Student: The target is a DUF86 domain-containing protein from Runella: MKSDLLYLEHIQGCLLTIIEYTEEVSLEQFMQQRMIQDACIRQFEVMGEATKRVSMELREKYPSIKWKQMAGFRDRLIHDYLNVDLDLVWNASKYTSISLLIEIEEVLRVEINNEQTN

The starting design is a 65-residue minibinder: MMSRRERLLEKAEEVAKIIADVSSDNEEVKRFMLNKFEKFAKTLDDEELEMEIESMENFIEYNRQ

In silico complex, binder last:
């Protein structure tokens, strides 16, 4: 449970970072800036690694969250090592990250309150 | 008829609904997201607006599969 909070906070941090990276960036700018593209992909990779470390107990408590998809998120964005689906990276960074953040922040809120009452 | 910004905001409403659907307060989240998309759209020129409309259409289609 305490280590789960650490990994959930890492996931939250990745998502907040992705949102910050794309906040004032247009799709046109994103497609031209390899550094932003790579930065977002790396954050999804770190998010996936943190997700793998979340306990099965916690994952079973929140079955509506797509834990397995989050854990393998980088693999969904990269078709093979030479072909990155930049439209999918953009959509994930600009839109999906917000949905994931909403879900993760609710888990954090519930789990932090549970520790405080126990 | 419809300006590019208006066309983008029409698609943005559907995107905002998809994003907000994960929350129990989905109407409030939807309104918040649509407001953010509206502010963002004001920073875009015509070509950027067309690219964003296509991007939103792709996101919507992805979430149907």
């Amino acid at each position: 449970m305490k280590s789960d909070l650490l990994y959930l906070e890492h996931i939250q941090g990745c998502l907040l970072t992705i949102i910050e990276y794309t906040e004032e960036v247009s799709l046109e700018q994103f497609m031209q800036q390899r550094m932003i593209q790579d930065a977002c992909i790396r954050q999804f990779e770190v998010m996936g690694e943190a997700t793998k470390r979340v306990s099965m107990e916690l994952r079973e408590k929140y079955p509506s969250i797509k834990w397995k998809q989050m854990a393998g998120f980088r693999d969904r964005l990269i078709h093979d090592y030479l072909n990155v689906d930049l439209d999918l990276v953009w959509n994930a960074s600009k839109y999906t990250s917000i949905s994931l953040l909403i879900e993760i922040e609710e888990v954090l809120r519930v789990e932090i309150n549970n520790e405080q009452t126990n | 008829m419809m300006s590019r910004r208006e066309r983008l905001l029409e698609k943005a409403e559907e995107v905002a609904k998809i994003i907000a659907d994960v929350s129990s307060d989905n109407e409030e989240v939807k309104r918040f997201m649509l407001n953010k998309f509206e502010k963002f759209a004001k920073t875009l020129d015509d070509e950027e607006l067309e690219m964003e409309i296509e991007s939103m259409e792709n996101f919507i289609e992805y979430n149907r599969q």

How does it sit?

Tutor: Its three helices cover a largely helical patch. Binder Val15, Ile19, Phe37, Met56 and Phe59 gather around target Tyr95, while Ile19 and Met33 meet target Ile98. Binder Phe40 and Glu48 reach an acidic stretch, target Glu23 to Glu28. All structures and binding changes here are computed, and none is confirmed by measurement.

Student: In the first helix, binder Val22 rests against target Ser99, Ile102 and Glu103. How does V22R alter the interaction?

Tutor: The predicted interaction is diminished, with no reliable placement for the binder. Arginine could pair with target Glu103, but may be too long and polar beside Ile102. The start remains our reference, the best design so far.

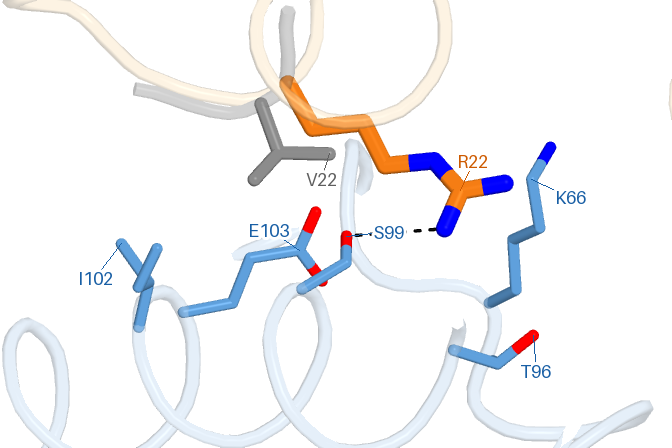
V22R near target Ser99, Ile102 and Glu103, with the old side chain gray, the new one orange and target residues blue. In every panel, a dashed line is a polar contact in that particular model; the text goes by what most predictions agree on, which may be fewer bonds.

Student: Binder Val15 touches target Tyr95, Ile19 touches Tyr95 and Ile98, and binder Glu48 hydrogen-bonds to target Ser26. What is the effect of V15E, I19G and E48D together?

Tutor: Unfavourable: predicted binding suffers, and the pose is uncertain. Adding charge and removing a side chain probably spoil the hydrophobic cluster, though the swaps cannot be judged separately.

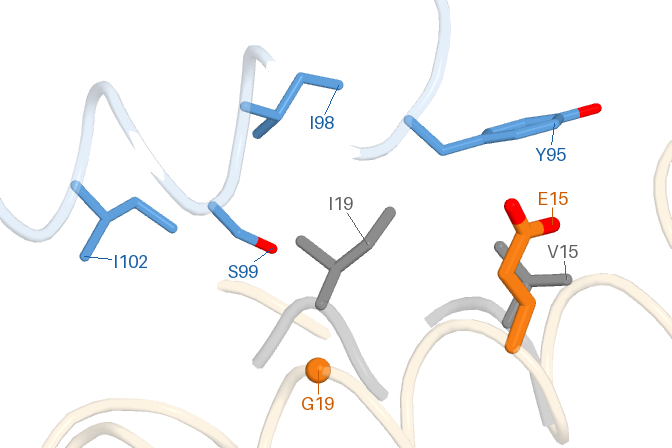
V15E and I19G, overlaid on the reference pose, near target Tyr95 and Ile98.

Student: In the third helix, binder Glu52 hydrogen-bonds to the backbone of target Leu27. Does E52R gain or lose affinity?

Tutor: It loses predicted affinity and has no dependable pose. Glutamate can accept a hydrogen bond from a backbone amide, and arginine's side chain cannot, which may be why.

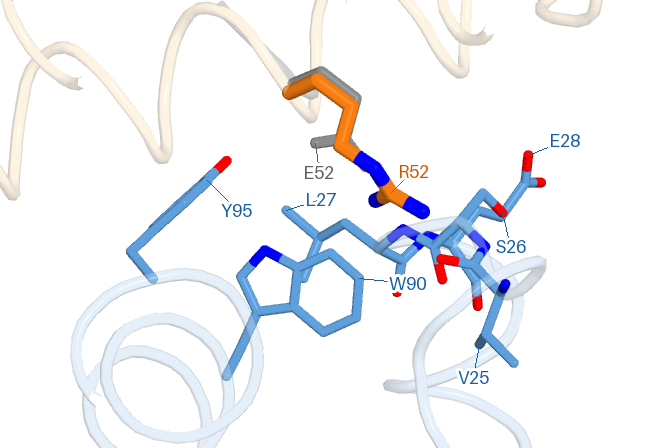
E52R, overlaid on the reference pose, near target Leu27, Trp90 and Tyr95.

Student: Binder Ser55 hydrogen-bonds to target Trp90 and Asn91. How does S55R alter the interaction when paired with E48D, beside target Ser26?

Tutor: The modelled interaction is diminished, and the placement is unclear. Arginine may crowd serine's site, or the shorter aspartate may fall short of target Ser26.

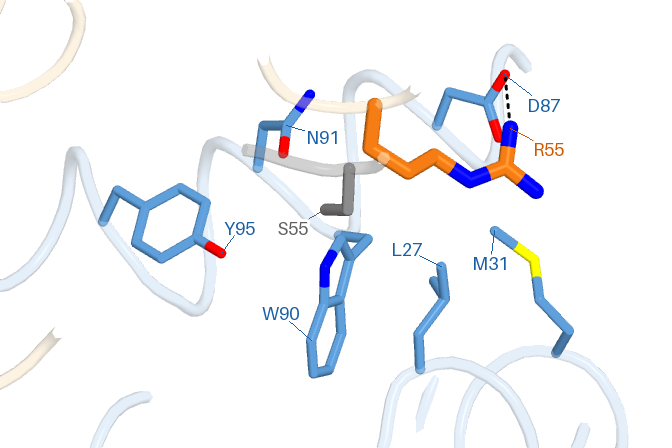
S55R near target Leu27, Trp90 and Asn91.

Student: Binder Leu44, in a loop, grazes target Ser26, binder Glu48 bonds to that serine, and binder Phe59 lies against target Asn91 and Tyr95. What about L44G, E48N and F59Y?

Tutor: Unfavourable: binding is expected to suffer. Without a trustworthy pose the cause is open, though glycine could loosen the loop. Every design replacing binder Glu48 so far also carries other swaps, so its own importance is unresolved.

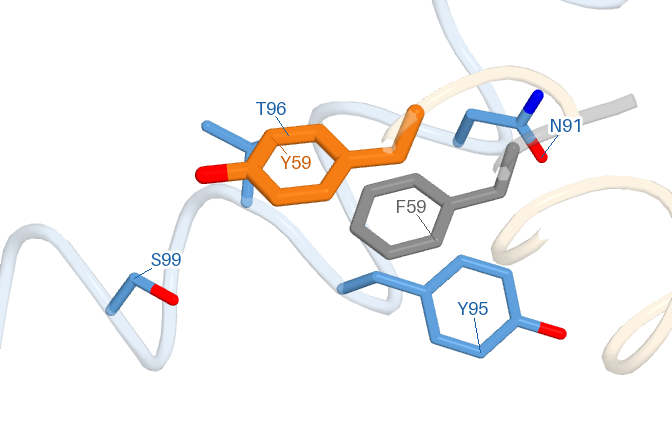
F59Y, overlaid on the reference pose, near target Asn91, Tyr95 and Thr96.

Student: Binder Tyr62 hydrogen-bonds to target Arg76 and leans on Leu88. Does Y62W gain or lose affinity?

Tutor: Neither; predicted affinity is about unchanged, although the pose is doubtful. The hydroxyl may be dispensable. We keep the reference.

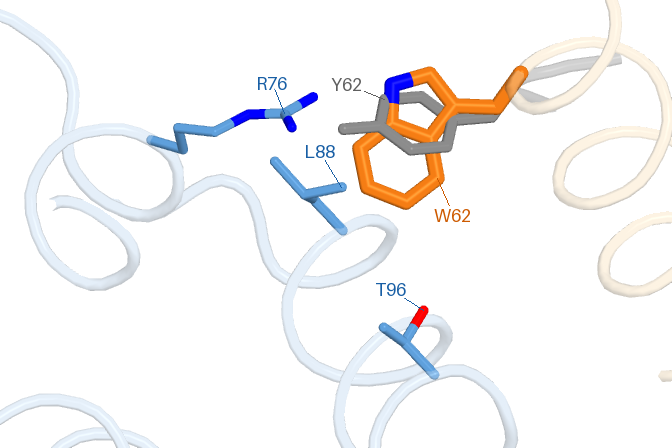
Y62W near target Arg76 and Leu88.

Student: How do F59L and Y62F alter things, at the rings facing target Tyr95 and Leu88 respectively?

Tutor: The computed interaction is diminished, with no settled pose. Leucine offers target Tyr95 less surface, a plausible cost, but the lost hydroxyl could contribute too.

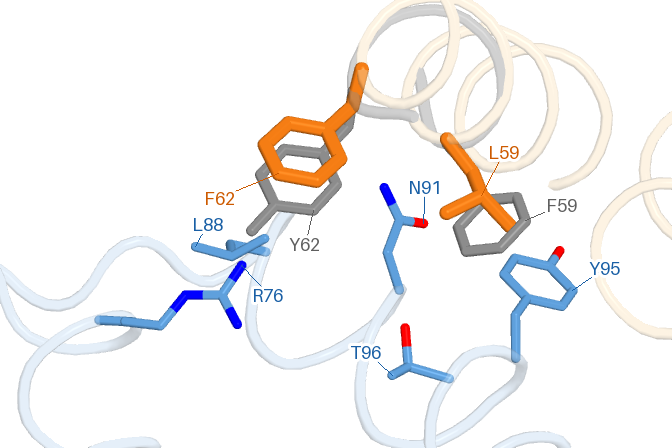
F59L and Y62F, overlaid on the reference pose, near target Arg76, Leu88 and Tyr95.

Student: Binder Glu47, early in the third helix, has no lasting target contact. What is the effect of E47R?

Tutor: Favourable: predicted binding improves. Arg47 forms a salt bridge with target Glu28. Binder Glu48 is also near that glutamate, so the swap probably adds attraction where negative charges crowd together. This becomes the reference.

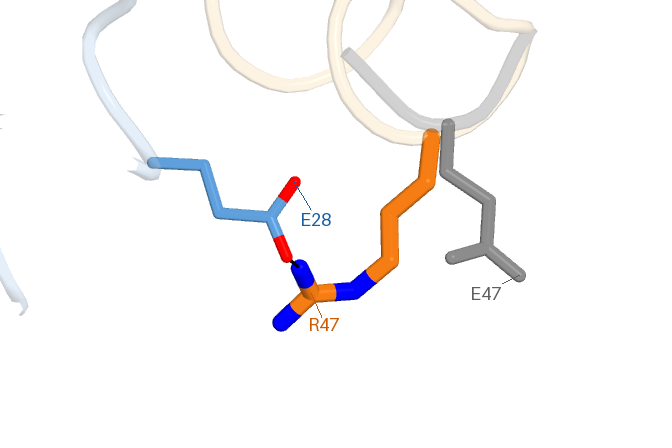
E47R near target Glu28.

Student: Does F59W gain or lose affinity, given the phenylalanine's contacts with target Asn91 and Tyr95?

Tutor: Neither; expected affinity stays about level. Trp59 keeps those contacts and hydrogen-bonds to target Thr96, while binder Ile19 picks up target Ser99. The larger ring fits, but the extra contacts bring no clear benefit, and the swap is set aside.

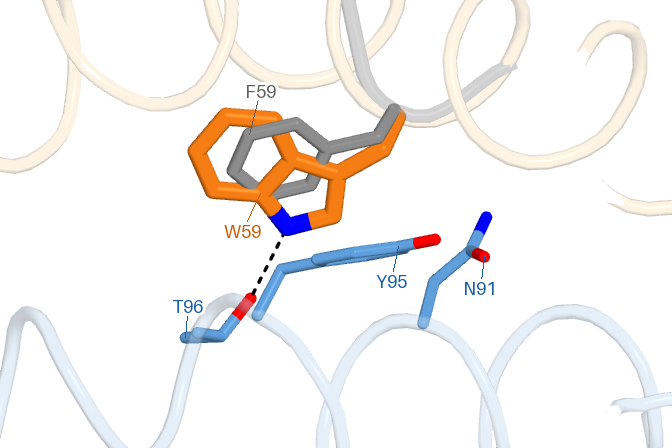
F59W near target Asn91, Tyr95 and Thr96.

Student: In this reference, binder Ile19 meets target Tyr95 and Ile98, binder Glu52 bonds to target Leu27 and Tyr95, and binder Tyr62 touches target Leu88. How do I19M, E52L and Y62M alter the interaction?

Tutor: It is predicted to be greatly diminished, and no convincing pose emerges. Leucine cannot make glutamate's hydrogen bonds, though either methionine might also fit poorly.

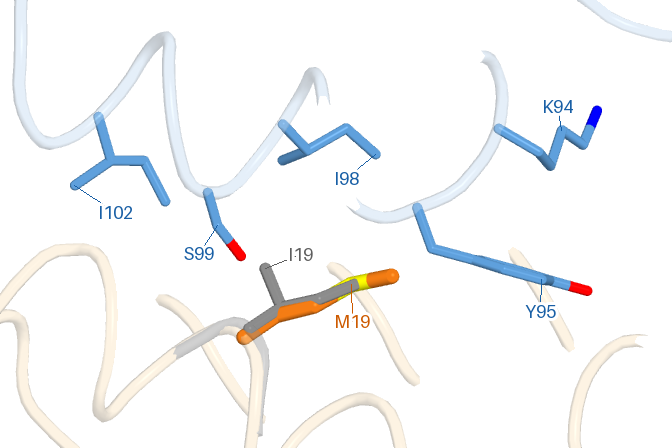
I19M, overlaid on the reference pose, near target Tyr95 and Ile98.

Student: What is the effect of I19W, E52S and F59W, all at positions contacting target Tyr95?

Tutor: Strongly unfavourable: modelled binding suffers badly, and the placement is unreliable. F59W alone is tolerated, so suspicion falls on excess bulk at binder position 19, lost reach at 52, or the combination.

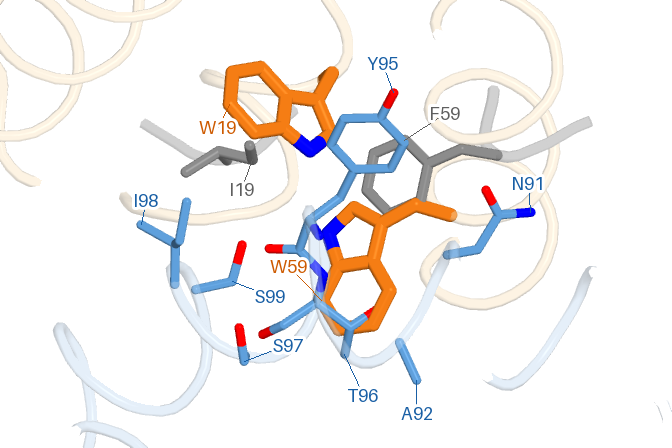
I19W and F59W, overlaid on the reference pose, near target Tyr95, Thr96 and Ile98.

Student: In the second helix, binder Phe40 covers target Glu24, Val25 and Ser26, while binder Ser55 still bonds to target Trp90 and Asn91. Do F40H and S55H gain or lose affinity?

Tutor: The design loses a great deal of predicted affinity and lacks a clear pose. Histidine is more polar than phenylalanine and bulkier than serine; either mismatch could matter.

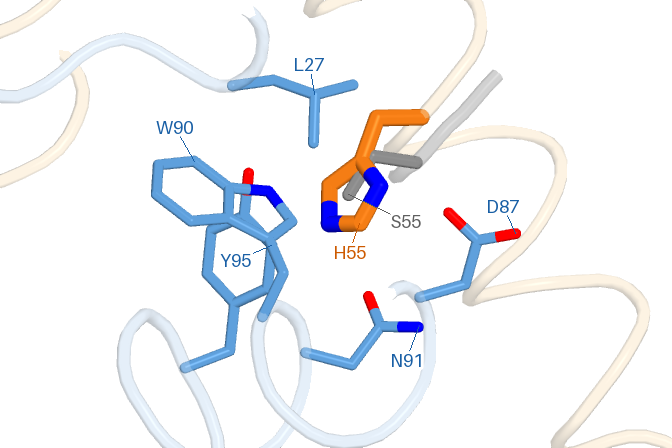
S55H near target Trp90, Asn91 and Tyr95.

Student: How does F40I alone alter the interaction at that same target loop?

Tutor: The computed interaction is sharply diminished, with the pose uncertain. Isoleucine is hydrophobic too, so the site seems to need phenylalanine's broad, flat shape as well as its nonpolar character.

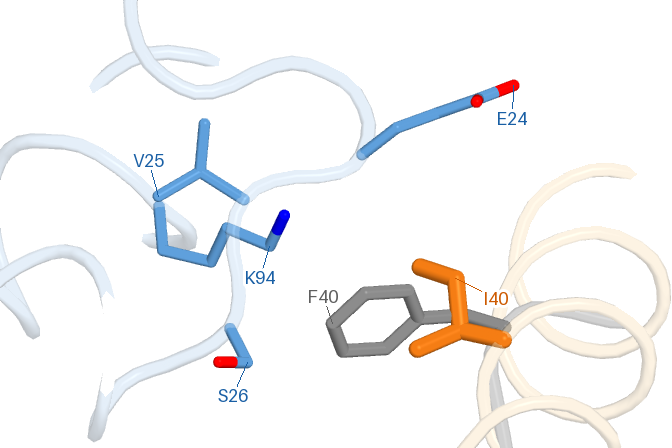
F40I, overlaid on the reference pose, near target Glu24, Val25 and Ser26.

Student: What about V22A, facing target Ser99, Ile102 and Glu103, with L44Q at the edge of target Ser26?

Tutor: Very unfavourable: predicted binding drops steeply, leaving no dependable placement. Alanine may underfill a site that arginine perhaps overfills, but the polar glutamine could be responsible instead.

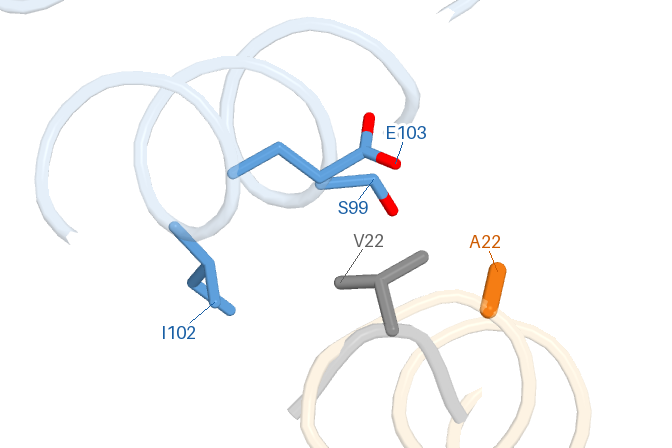
V22A, overlaid on the reference pose, near target Ser99, Ile102 and Glu103.

Student: Does S55A, at the serine bonded to target Trp90 and Asn91, gain or lose affinity?

Tutor: It gains substantially in predicted affinity and becomes the reference. Ala55 only brushes target Leu27, Trp90, Asn91 and Tyr95. Binder Glu52 now lies against target Trp90, while binder Phe40 leaves target Glu24. Serine's bonds may not repay the cost of stripping water from its hydroxyl, and alanine favours helices. A tight, partly nonpolar site would also fit the arginine and histidine designs.

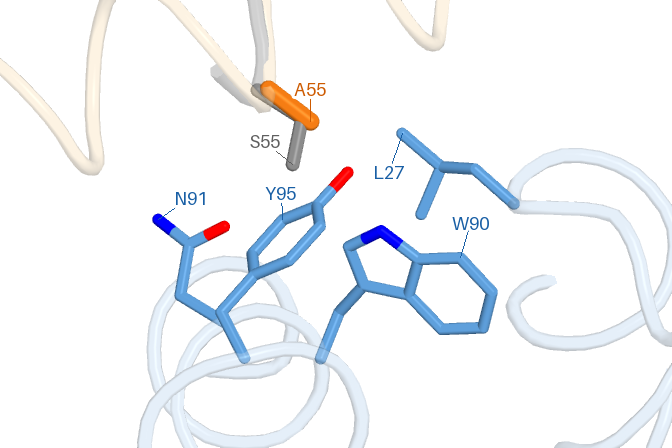
S55A near target Leu27, Trp90, Asn91 and Tyr95.

Student: Now binder Thr43, in the second helix, has no steady partner, binder Phe59 touches target Tyr95, and binder Tyr62 bonds to target Arg76. How do T43K, F59W and Y62E alter the interaction?

Tutor: The predicted interaction is greatly enhanced, and all three carry forward. Lys43 forms a salt bridge with target Glu24. Trp59 contacts target Asn91 and Tyr95 and hydrogen-bonds to Thr96, while Glu62 just skims target Leu88. Binder Ile19 trades target Tyr95 for Ser99, and binder Phe40 leaves target Val25. The salt bridge is an appealing explanation, since F59W was neutral earlier, but no design isolates it.

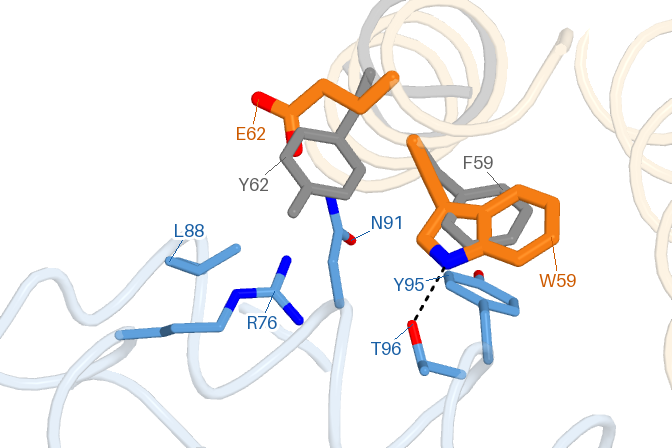
F59W and Y62E near target Arg76, Leu88, Tyr95 and Thr96.

Student: Also in the second helix, binder Met33 meets target Ile98, and binder Asn35 has no steady contact. What is the effect of M33L with N35K?

Tutor: Favourable: modelled binding improves, giving a new reference. Leu33 stays against target Ile98, and Lys35 has no regular partner. Binder Ile19 regains target Tyr95, binder Phe37 adds target Ile98, and binder Phe40 adds target Trp90. Leucine may tighten the cluster, or lysine may steady the helix; the credit cannot be divided.

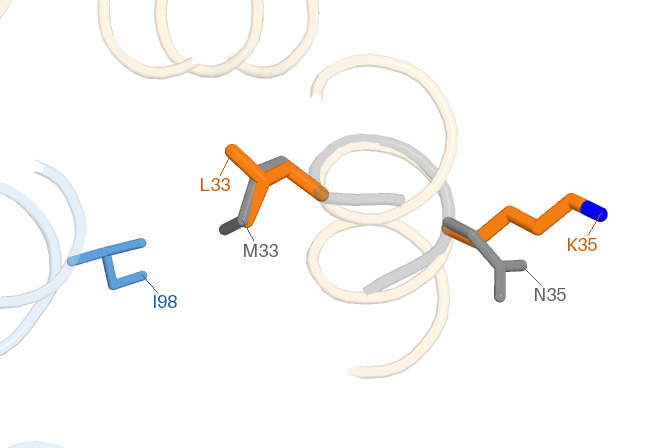
M33L and N35K, with target Ile98.

Student: Binder Leu33 sits against target Ile98, and binder Met56 against target Tyr95. Do L33I and M56L gain or lose affinity?

Tutor: The design is expected to lose affinity heavily. Ile33 makes only glancing contact with target Ile98 and Ile102, though Leu56 still meets target Tyr95. Binder Val15 and Ile19 lose target Tyr95, and binder Phe37 loses target Ile98. Altered branching at either position may distort the cluster, so the reference stands.

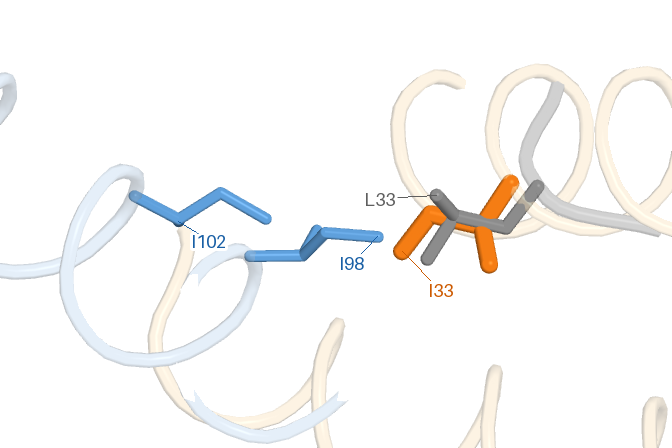
L33I near target Ile98 and Ile102.

Student: Which design is best overall?

Tutor: The one carrying M33L, N35K, T43K, E47R, S55A, F59W and Y62E, with a confidently modelled interface and far better predicted binding than the start: MMSRRERLLEKAEEVAKIIADVSSDNEEVKRFLLKKFEKFAKKLDDRELEMEIEAMENWIEENRQ

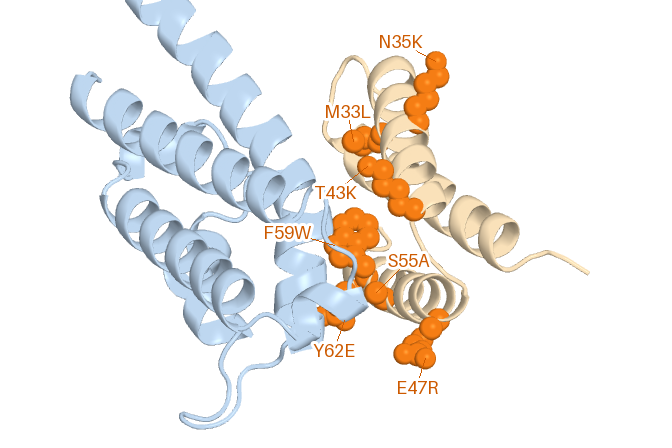
The final complex, with the target pale blue, the binder pale orange and side chains that differ from the start as orange spheres.

Student: What does this target want from a binder?

Tutor: The predictions favour a close-fitting hydrophobic cluster around target Tyr95 and Ile98, supplied here by binder Val15, Ile19, Leu33, Phe37, Met56 and a large ring at 59, with Val22 against target Ile102. They favour phenylalanine at binder position 40, a small alanine at 55, and glutamate at 52 to hydrogen-bond with target Trp90 and Tyr95.

Along the acidic stretch they favour positive side chains: binder Arg47 pairs with target Glu28, Lys43 with Glu24, and the original Lys36 with Glu23. Binder Glu48 keeps its bond to target Ser26, while binder position 62 appears more forgiving.

They argue against arginine at binder positions 22 and 52 and against losing the ring at 40. More tentatively, since the swaps come in groups, they discourage bulk at 55 and charge, gaps or altered branching in the hydrophobic cluster.